# Mutating a minibinder against a Pseudobutyrivibrio alpha/beta hydrolase

Target, an alpha/beta hydrolase from Pseudobutyrivibrio: MSKNIVVLFPGIGYHNDKPLMYYTKKIAKNADYEIVEVSYEFGELPTDLKKNQEKIQEAYEEAFKQVDEQLKNIDFKEYDRVVFVGKSIGTAVMARYNMTYELDVDMIIYTPIPETFNYVSNCEGLVFHGSADPFCDTDMCVQLCEELSLTYAVVPGANHSLETGDVALDIKNIGRVMETVEKLFL

Starting binder: MTTEEAIKKFLKFSDTHVFTADELVELSRFMRERSKEAKKLKTKEEKRKFFAEARLEFIEELEQ

Computed backbone of the complex, before any changes:
């Protein structure tokens, strides 16, 4: 039998029970993956992260330190397949972890931030970006994905949660995203 | 063809083509397999060109 693992790297305010991470976790469980969820504990965080790149960088560095400690006892070489799934700042953390330890994992990248692209090698990931995401300019995101030959999908009008604010459309969009993600786990 | 020309061709295709879930997964897997072939390339620019051309190869197969 295959021994497969997925590690979920949440955003700061986008925890693993929010739709993108929740349904990905359900898909992975249905595919018989071992599920590991990392978490971050911050002291006083800035309330307006989208306006302060220095605060985003500080949160990213702290999250990485905590995740490095949380995952230190997992021997990823014992698994047939390793998938990392990240949201926002978690995409940068997971990409850095993958690169640092040369794990060569498959990555699902929900709403990346600019820092994420410093750590992704060519072809390492499937990116979902919202065209109204204030944390990652769409032209820059597409250019970086093209330069790194990453597979990507742009969700029109979607914000940093891949949501447009139209509930019916958002349900349809997440359904389409999960159709792709489910096939990736197979 | 230059790396920039290959990238531009892919972008033009992707501006008018909505990838299905199957196509996105197939492209992702195709590129991961091609990355194994690229390990012997020596420079960043050689790798950029290789991958840009591989993506064009993929979409040409879709148009059949």
């Amino acid at each position: 039998m295959s021994k497969n693992i997925v590690v979920l790297f949440p955003g700061i305010g986008y925890h693993n029970d929010k739709p993108l991470m929740y349904y990905t976790k359900k898909i992975a469980k249905n595919a018989d993956y071992e599920i590991v969820e990392v978490s971050y504990e911050f002291g006083e965080l800035p309330t307006d992260l989208k306006k302060n790149q220095e605060k985003i960088q500080e949160a990213y560095e702290e999250a990485f330190k905590q995740v490095d400690e949380q995952l230190k006892n997992i021997d990823f070489k014992e698994y047939d397949r390793v998938v990392f799934v990240g949201k926002s700042i978690g995409t940068a953390v997971m990409a850095r972890y993958n690169m640092t330890y040369e794990l060569d994992v498959d990555m699902i990248i929900y709403t990346p931030i600019p820092e994420t692209f410093n750590y992704v090698s060519n072809c390492e990931g499937l990116v979902f970006h919202g065209s109204a995401d204030p944390f990652c300019d769409t032209d820059m995101c597409v250019q970086l994905c093209e330069e790194l030959s990453l597979t990507y999908a742009v969700v029109p009008g979607a914000n940093h949660s891949l949501e447009t604010g139209d509930v019916a459309l958002d349900i349809k969009n997440i359904g389409r995203v999960m159709e792709t993600v489910e096939k990736l786990f197979l | 063809m230059t790396t920039e020309e290959a990238i531009k061709k892919f972008l033009k295709f992707s501006d008018t083509h909505v990838f299905t879930a199957d196509e996105l997964v197939e492209l992702s897997r195709f590129m991961r397999e091609r990355s194994k072939e690229a390990k012997k390339l020596k420079t960043k620019e050689e790798k950029r060109k290789f991958f840009a051309e591989a993506r064009l190869e993929f979409i040409e197969e879709l148009e059949q």

Every structure and outcome here reflects a computed prediction of the interface, not a laboratory measurement.

## 1. F19Y and A21S

Combining F19Y and A21S leaves predicted binding about level with the starting binder, which remains the working design. Binder loop position 19 has no stable target contact with either ring. On helix 2, Ala21 rests against the target's Glu179, Thr180 and Lys183. The similarly small serine gives up Lys183 but hydrogen-bonds to Thr180, possibly an even trade.

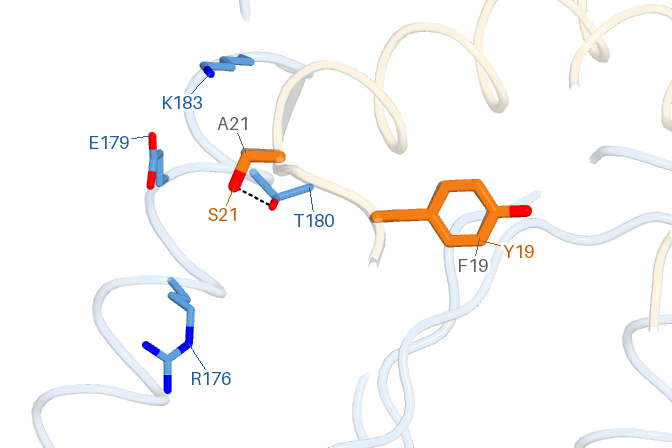
A21S and F19Y, with old side chains gray, new ones orange, and target residues Arg176, Glu179, Thr180 and Lys183 blue. Each close-up shows one of several predicted models, with close polar atoms joined by dashes; some don't hold up in repeat predictions, and the text doesn't count them.

## 2. S14E and A21L

The candidate carrying S14E and A21L is a far poorer predicted binder. Beforehand, the binder's Ser14 on helix 1 only grazes target Tyr152, while its Ala21 lies against a target helix. The candidate cannot be placed reliably, so its contacts are unknown. Leucine may be too bulky there, but either mutation could be responsible.

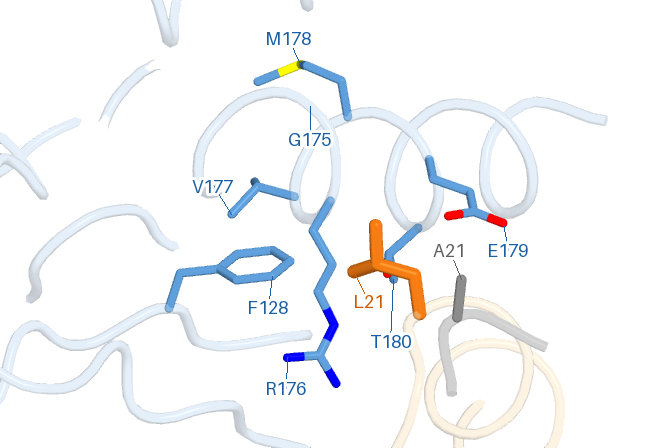
A21L laid onto the earlier design's pose, near target residues including Arg176, Glu179 and Thr180.

## 3. R32D

With R32D, the design is predicted to bind worse. Arg32, on binder helix 2, forms salt bridges with the target's Asp104 and Asp106 and a hydrogen bond to the Asp104 backbone. Aspartate loses these and brings a negative charge close to Asp106, which probably repels it. Binder Arg55 also stops packing against target Glu146.

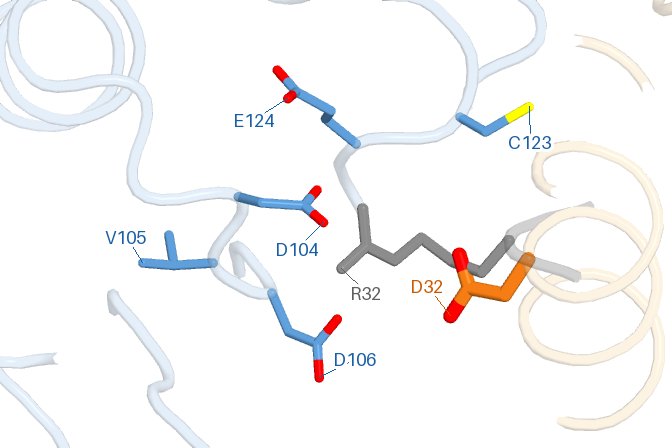
R32D with target residues Asp104, Val105, Asp106, Cys123 and Glu124.

## 4. R32S and S35A

Together, R32S and S35A on helix 2 make a much poorer predicted binder, with no dependable placement on the target. Serine is short and uncharged, so it cannot replace arginine's salt bridges. Binder Ser35 only brushes target Cys123, which makes the loss of Arg32 the likelier cause, although the mutations are not tested separately.

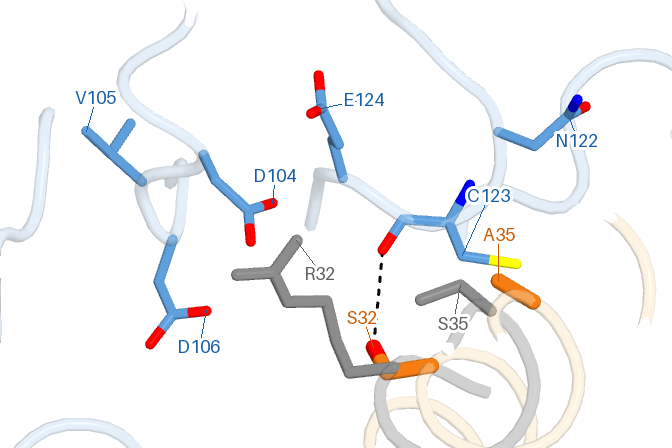
R32S and S35A with target residues including Asp104, Asp106 and Cys123.

## 5. L27H

L27H makes little difference to predicted binding and is not kept. Leu27, on binder helix 2, leans on target Thr151, and histidine preserves that contact while adding a hydrogen bond. Binder Ser28 gains a backbone hydrogen bond with the same threonine, and binder Arg32 meets target Cys123. The new bonds may merely repay the cost of taking polar groups out of water.

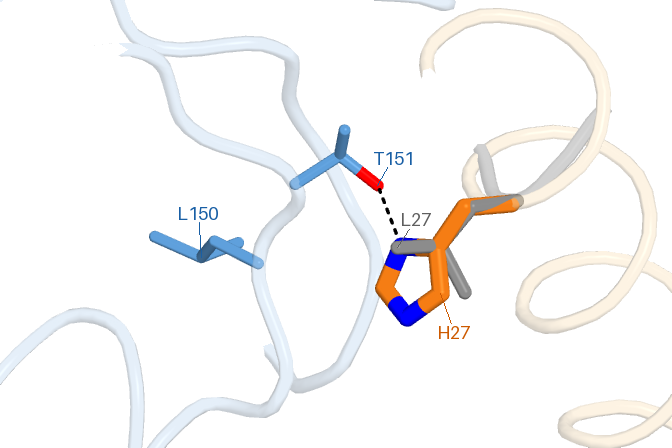
L27H beside target residues Leu150 and Thr151.

## 6. S28Y

S28Y yields a far better predicted binder and becomes the working design. Ser28, on binder helix 2, touches only target Thr151. Tyrosine spreads across the target's Asp106, Gly125, Leu126, Thr151 and Leu184 and hydrogen-bonds to Asp106. A large ring with a polar tip appears to suit this partly hydrophobic, partly acidic patch, filling space that serine leaves empty. Elsewhere, binder Arg32 gains contact with target Cys123, while the binder's Phe10 and Arg55 ease away from target Glu146.

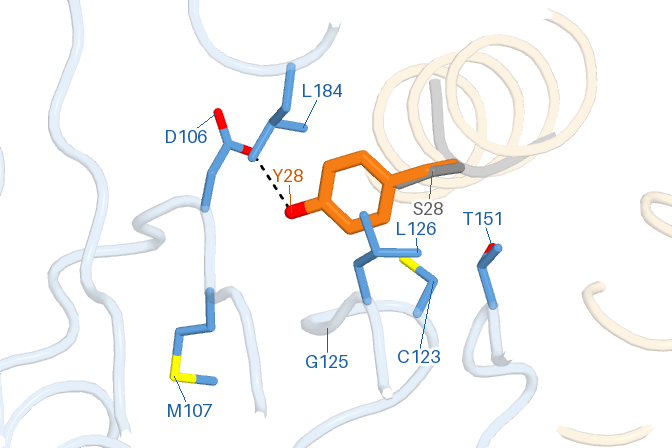
S28Y among target residues including Asp106, Gly125, Leu126, Thr151 and Leu184.

## 7. D22Q

Adding D22Q gives a candidate predicted to bind about as well as the working design, so it is set aside. On binder helix 2, Asp22 forms a salt bridge with target Lys183. Glutamine still lies against that lysine and hydrogen-bonds to it, suggesting that a neutral polar partner is enough.

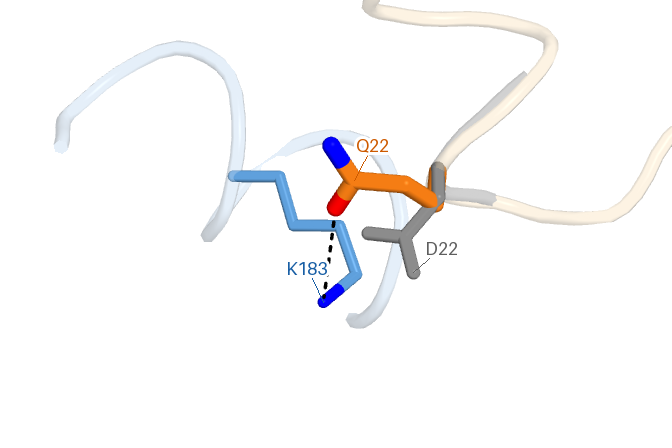
D22Q next to target Lys183.

## 8. K39Q

Predicted binding is essentially unchanged by K39Q, which is not carried forward. Neither lysine nor glutamine at this helix 2 position holds a contact with the target. Binder Ser35 picks up packing against target Cys123, and binder Arg55 loses its packing against target Ser149.

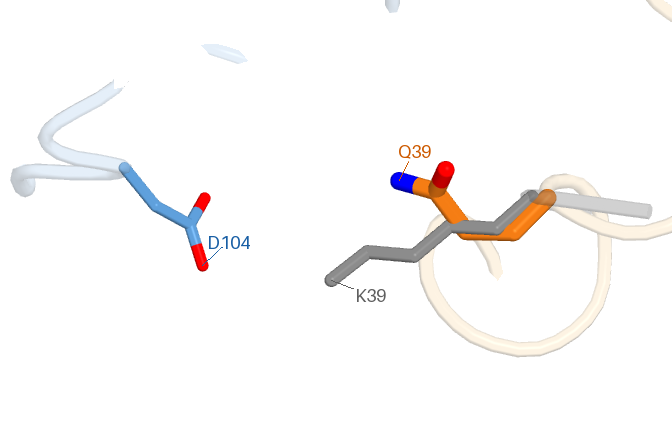
K39Q shown with target Asp104.

## 9. V25M and Y28I

The pairing of V25M and Y28I is predicted to bind far worse. In the working design, Val25 on helix 2 nestles against the target's Thr180 and Lys183, one turn from binder Tyr28. No trustworthy arrangement emerges for the candidate. Isoleucine lacks tyrosine's reach and hydroxyl, and the longer methionine may crowd its site, but their effects cannot be separated.

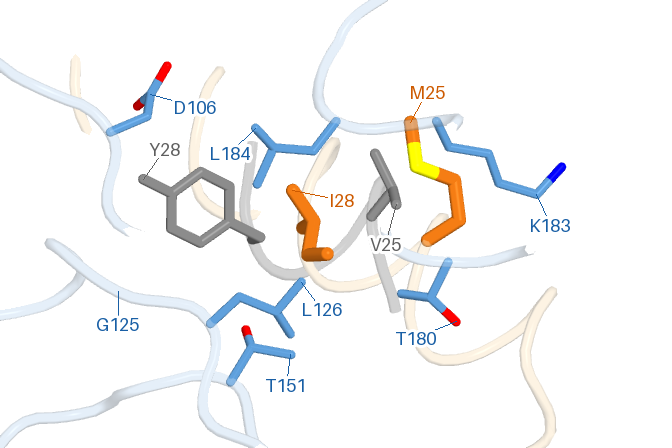
V25M and Y28I with target residues including Asp106, Leu126, Thr180 and Lys183.

## 10. Y28R

Y28R produces a poorer predicted binder. Arginine forms a salt bridge with target Asp106, hydrogen-bonds to the target's Cys123 backbone and still touches its Gly125 and Leu184. However, tyrosine's packing against target Asp106, Leu126 and Thr151 is gone, and binder Arg32 loses its own salt bridge to Asp106. Binder Arg29 also loses a hydrogen bond to the target's Leu184 backbone. The new arginine seems to compete for an existing partner while covering the patch less fully.

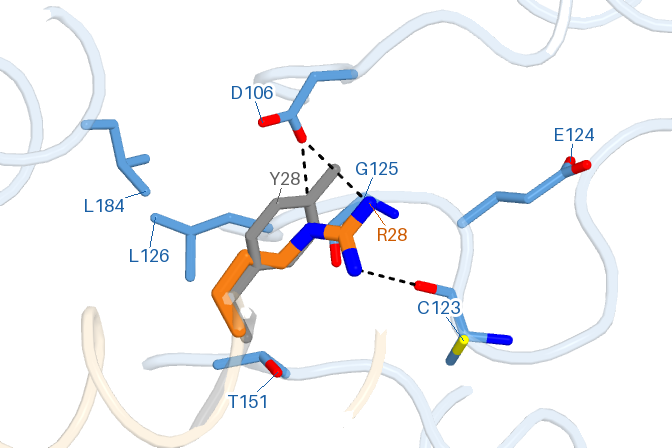
Y28R among target residues including Asp106, Cys123, Gly125 and Leu184.

## 11. K39V

With K39V, predicted binding is about the same, and the working design stands. Valine, like lysine, makes no lasting target contact from this part of helix 2. The small shifts at binder Ser35 and Arg55 repeat those seen with glutamine, so side-chain chemistry appears to matter little here.

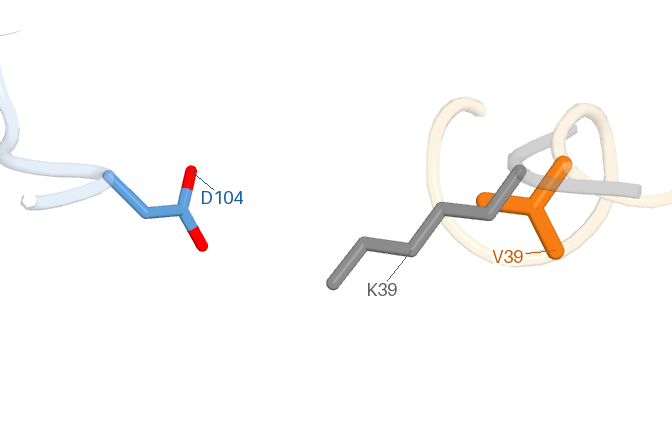
K39V shown with target Asp104.

## 12. F10E

The F10E candidate is predicted to bind much worse. Phe10, on binder helix 1, only skims target Glu146 in the working design. Glutamate forms a salt bridge with target Arg176, and the binder shifts position. Its Leu24 and Ser35 gain packing, but its Leu11 leaves target Glu146, its Ala21 leaves target Lys183, and its Arg48 loses a salt bridge to target Glu147. The new charge pair may draw the binder out of a more favorable position, or phenylalanine may help support the binder's own helices.

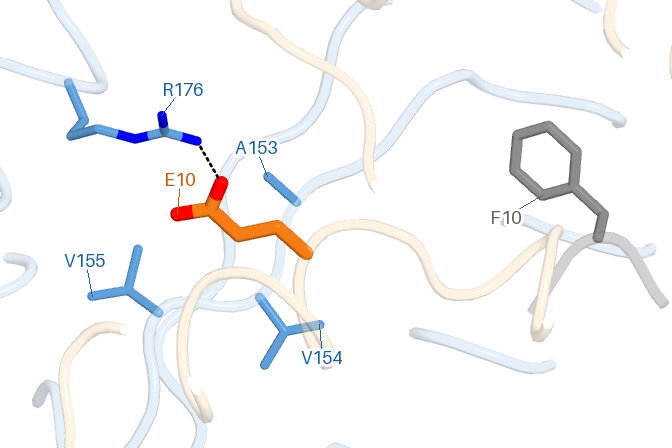
F10E with the old binder laid onto the new pose, near target residues Ala153, Val154, Val155 and Arg176.

## 13. R32D and R55L

Introducing R32D with R55L gives a far poorer predicted binder, whose position on the target is uncertain. In the working design, Arg32 pairs with the target's Asp104 and Asp106, while Arg55 on binder helix 3 pairs with target Glu146 and touches target Ser149. Removing positive partners from both acidic sites plausibly explains the drop. R32D alone was unfavorable in the starting binder, but the share due to R55L is not isolated.

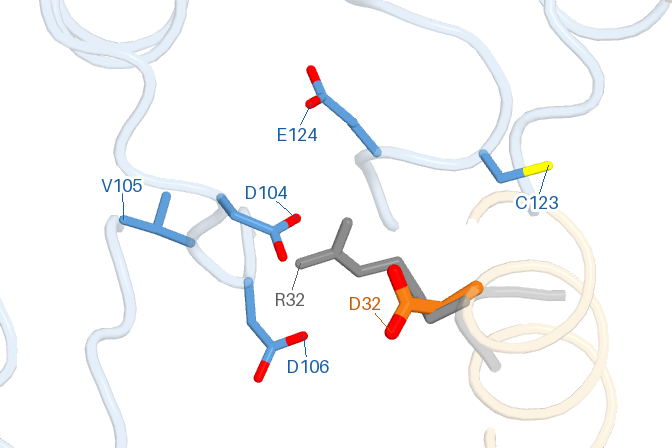
R32D with target residues including Asp104, Val105 and Asp106.

## 14. E37Y

E37Y has no appreciable effect on predicted binding and is not adopted. Neither glutamate nor tyrosine at this helix 2 position engages the target, so the added ring presumably has nothing there to pack against.

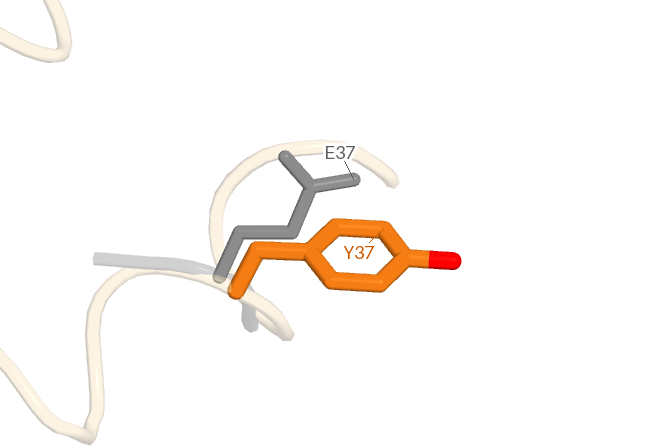
E37Y, with no target residue near enough to be drawn.

## 15. L11K and A21P

The candidate with L11K and A21P is a better predicted binder, and both mutations enter the working design. On binder helix 1, Lys11 retains leucine's contact with target Glu146 and adds target Val142. Its long, positively charged side chain may suit this acidic helix, although no salt bridge is seen. On binder helix 2, Pro21 keeps the target's Glu179 and Thr180 and exchanges Lys183 for Arg176. Proline is compact and may steady the beginning of the helix. Either mutation, or both, could account for the gain.

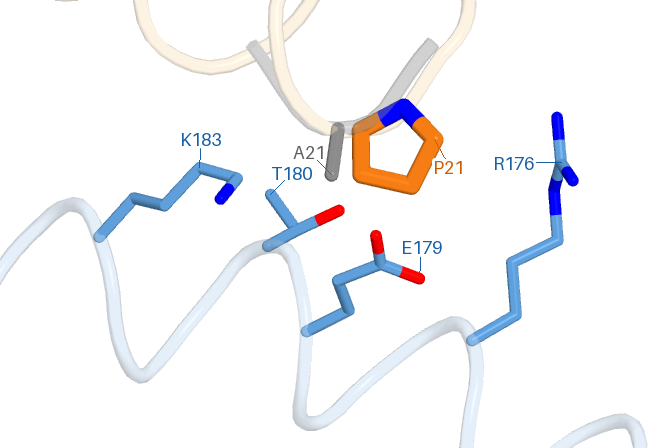
A21P against target residues Arg176, Glu179, Thr180 and Lys183.

## The final design and what the target wants

The best design carries L11K, A21P and S28Y. It is predicted to bind far better than the starting binder, and its interface is modelled with confidence.

Final binder: MTTEEAIKKFKKFSDTHVFTPDELVELYRFMRERSKEAKKLKTKEEKRKFFAEARLEFIEELEQ

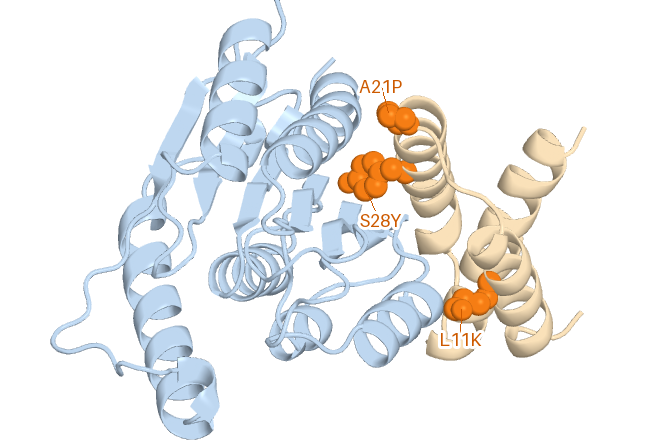
The whole final complex, with the target pale blue, the binder pale orange and side chains that differ from the start as orange spheres.

The predictions favor an interface built around binder helix 2. Tyrosine is the best residue tried at position 28, covering the target's Gly125, Leu126, Thr151 and Leu184 while hydrogen-bonding to its Asp106. Position 32 favors arginine, opposite target Asp104 and Asp106. From helix 3, the binder's Arg48 and Arg55 meet target Glu147 and Glu146, though neither is tested alone. A compact residue at binder position 21 and lysine at 11 also look suitable, on evidence from paired mutations only.

Binder position 22 tolerates glutamine and 27 tolerates histidine, while the changes at 37 and 39 offer no predicted gain. The predictions argue against acidic residues at 10 or 32, against trading Tyr28 for arginine and, less certainly, against bulk at 21. An added salt bridge or hydrogen bond is best judged together with the packing and charge pairs it displaces.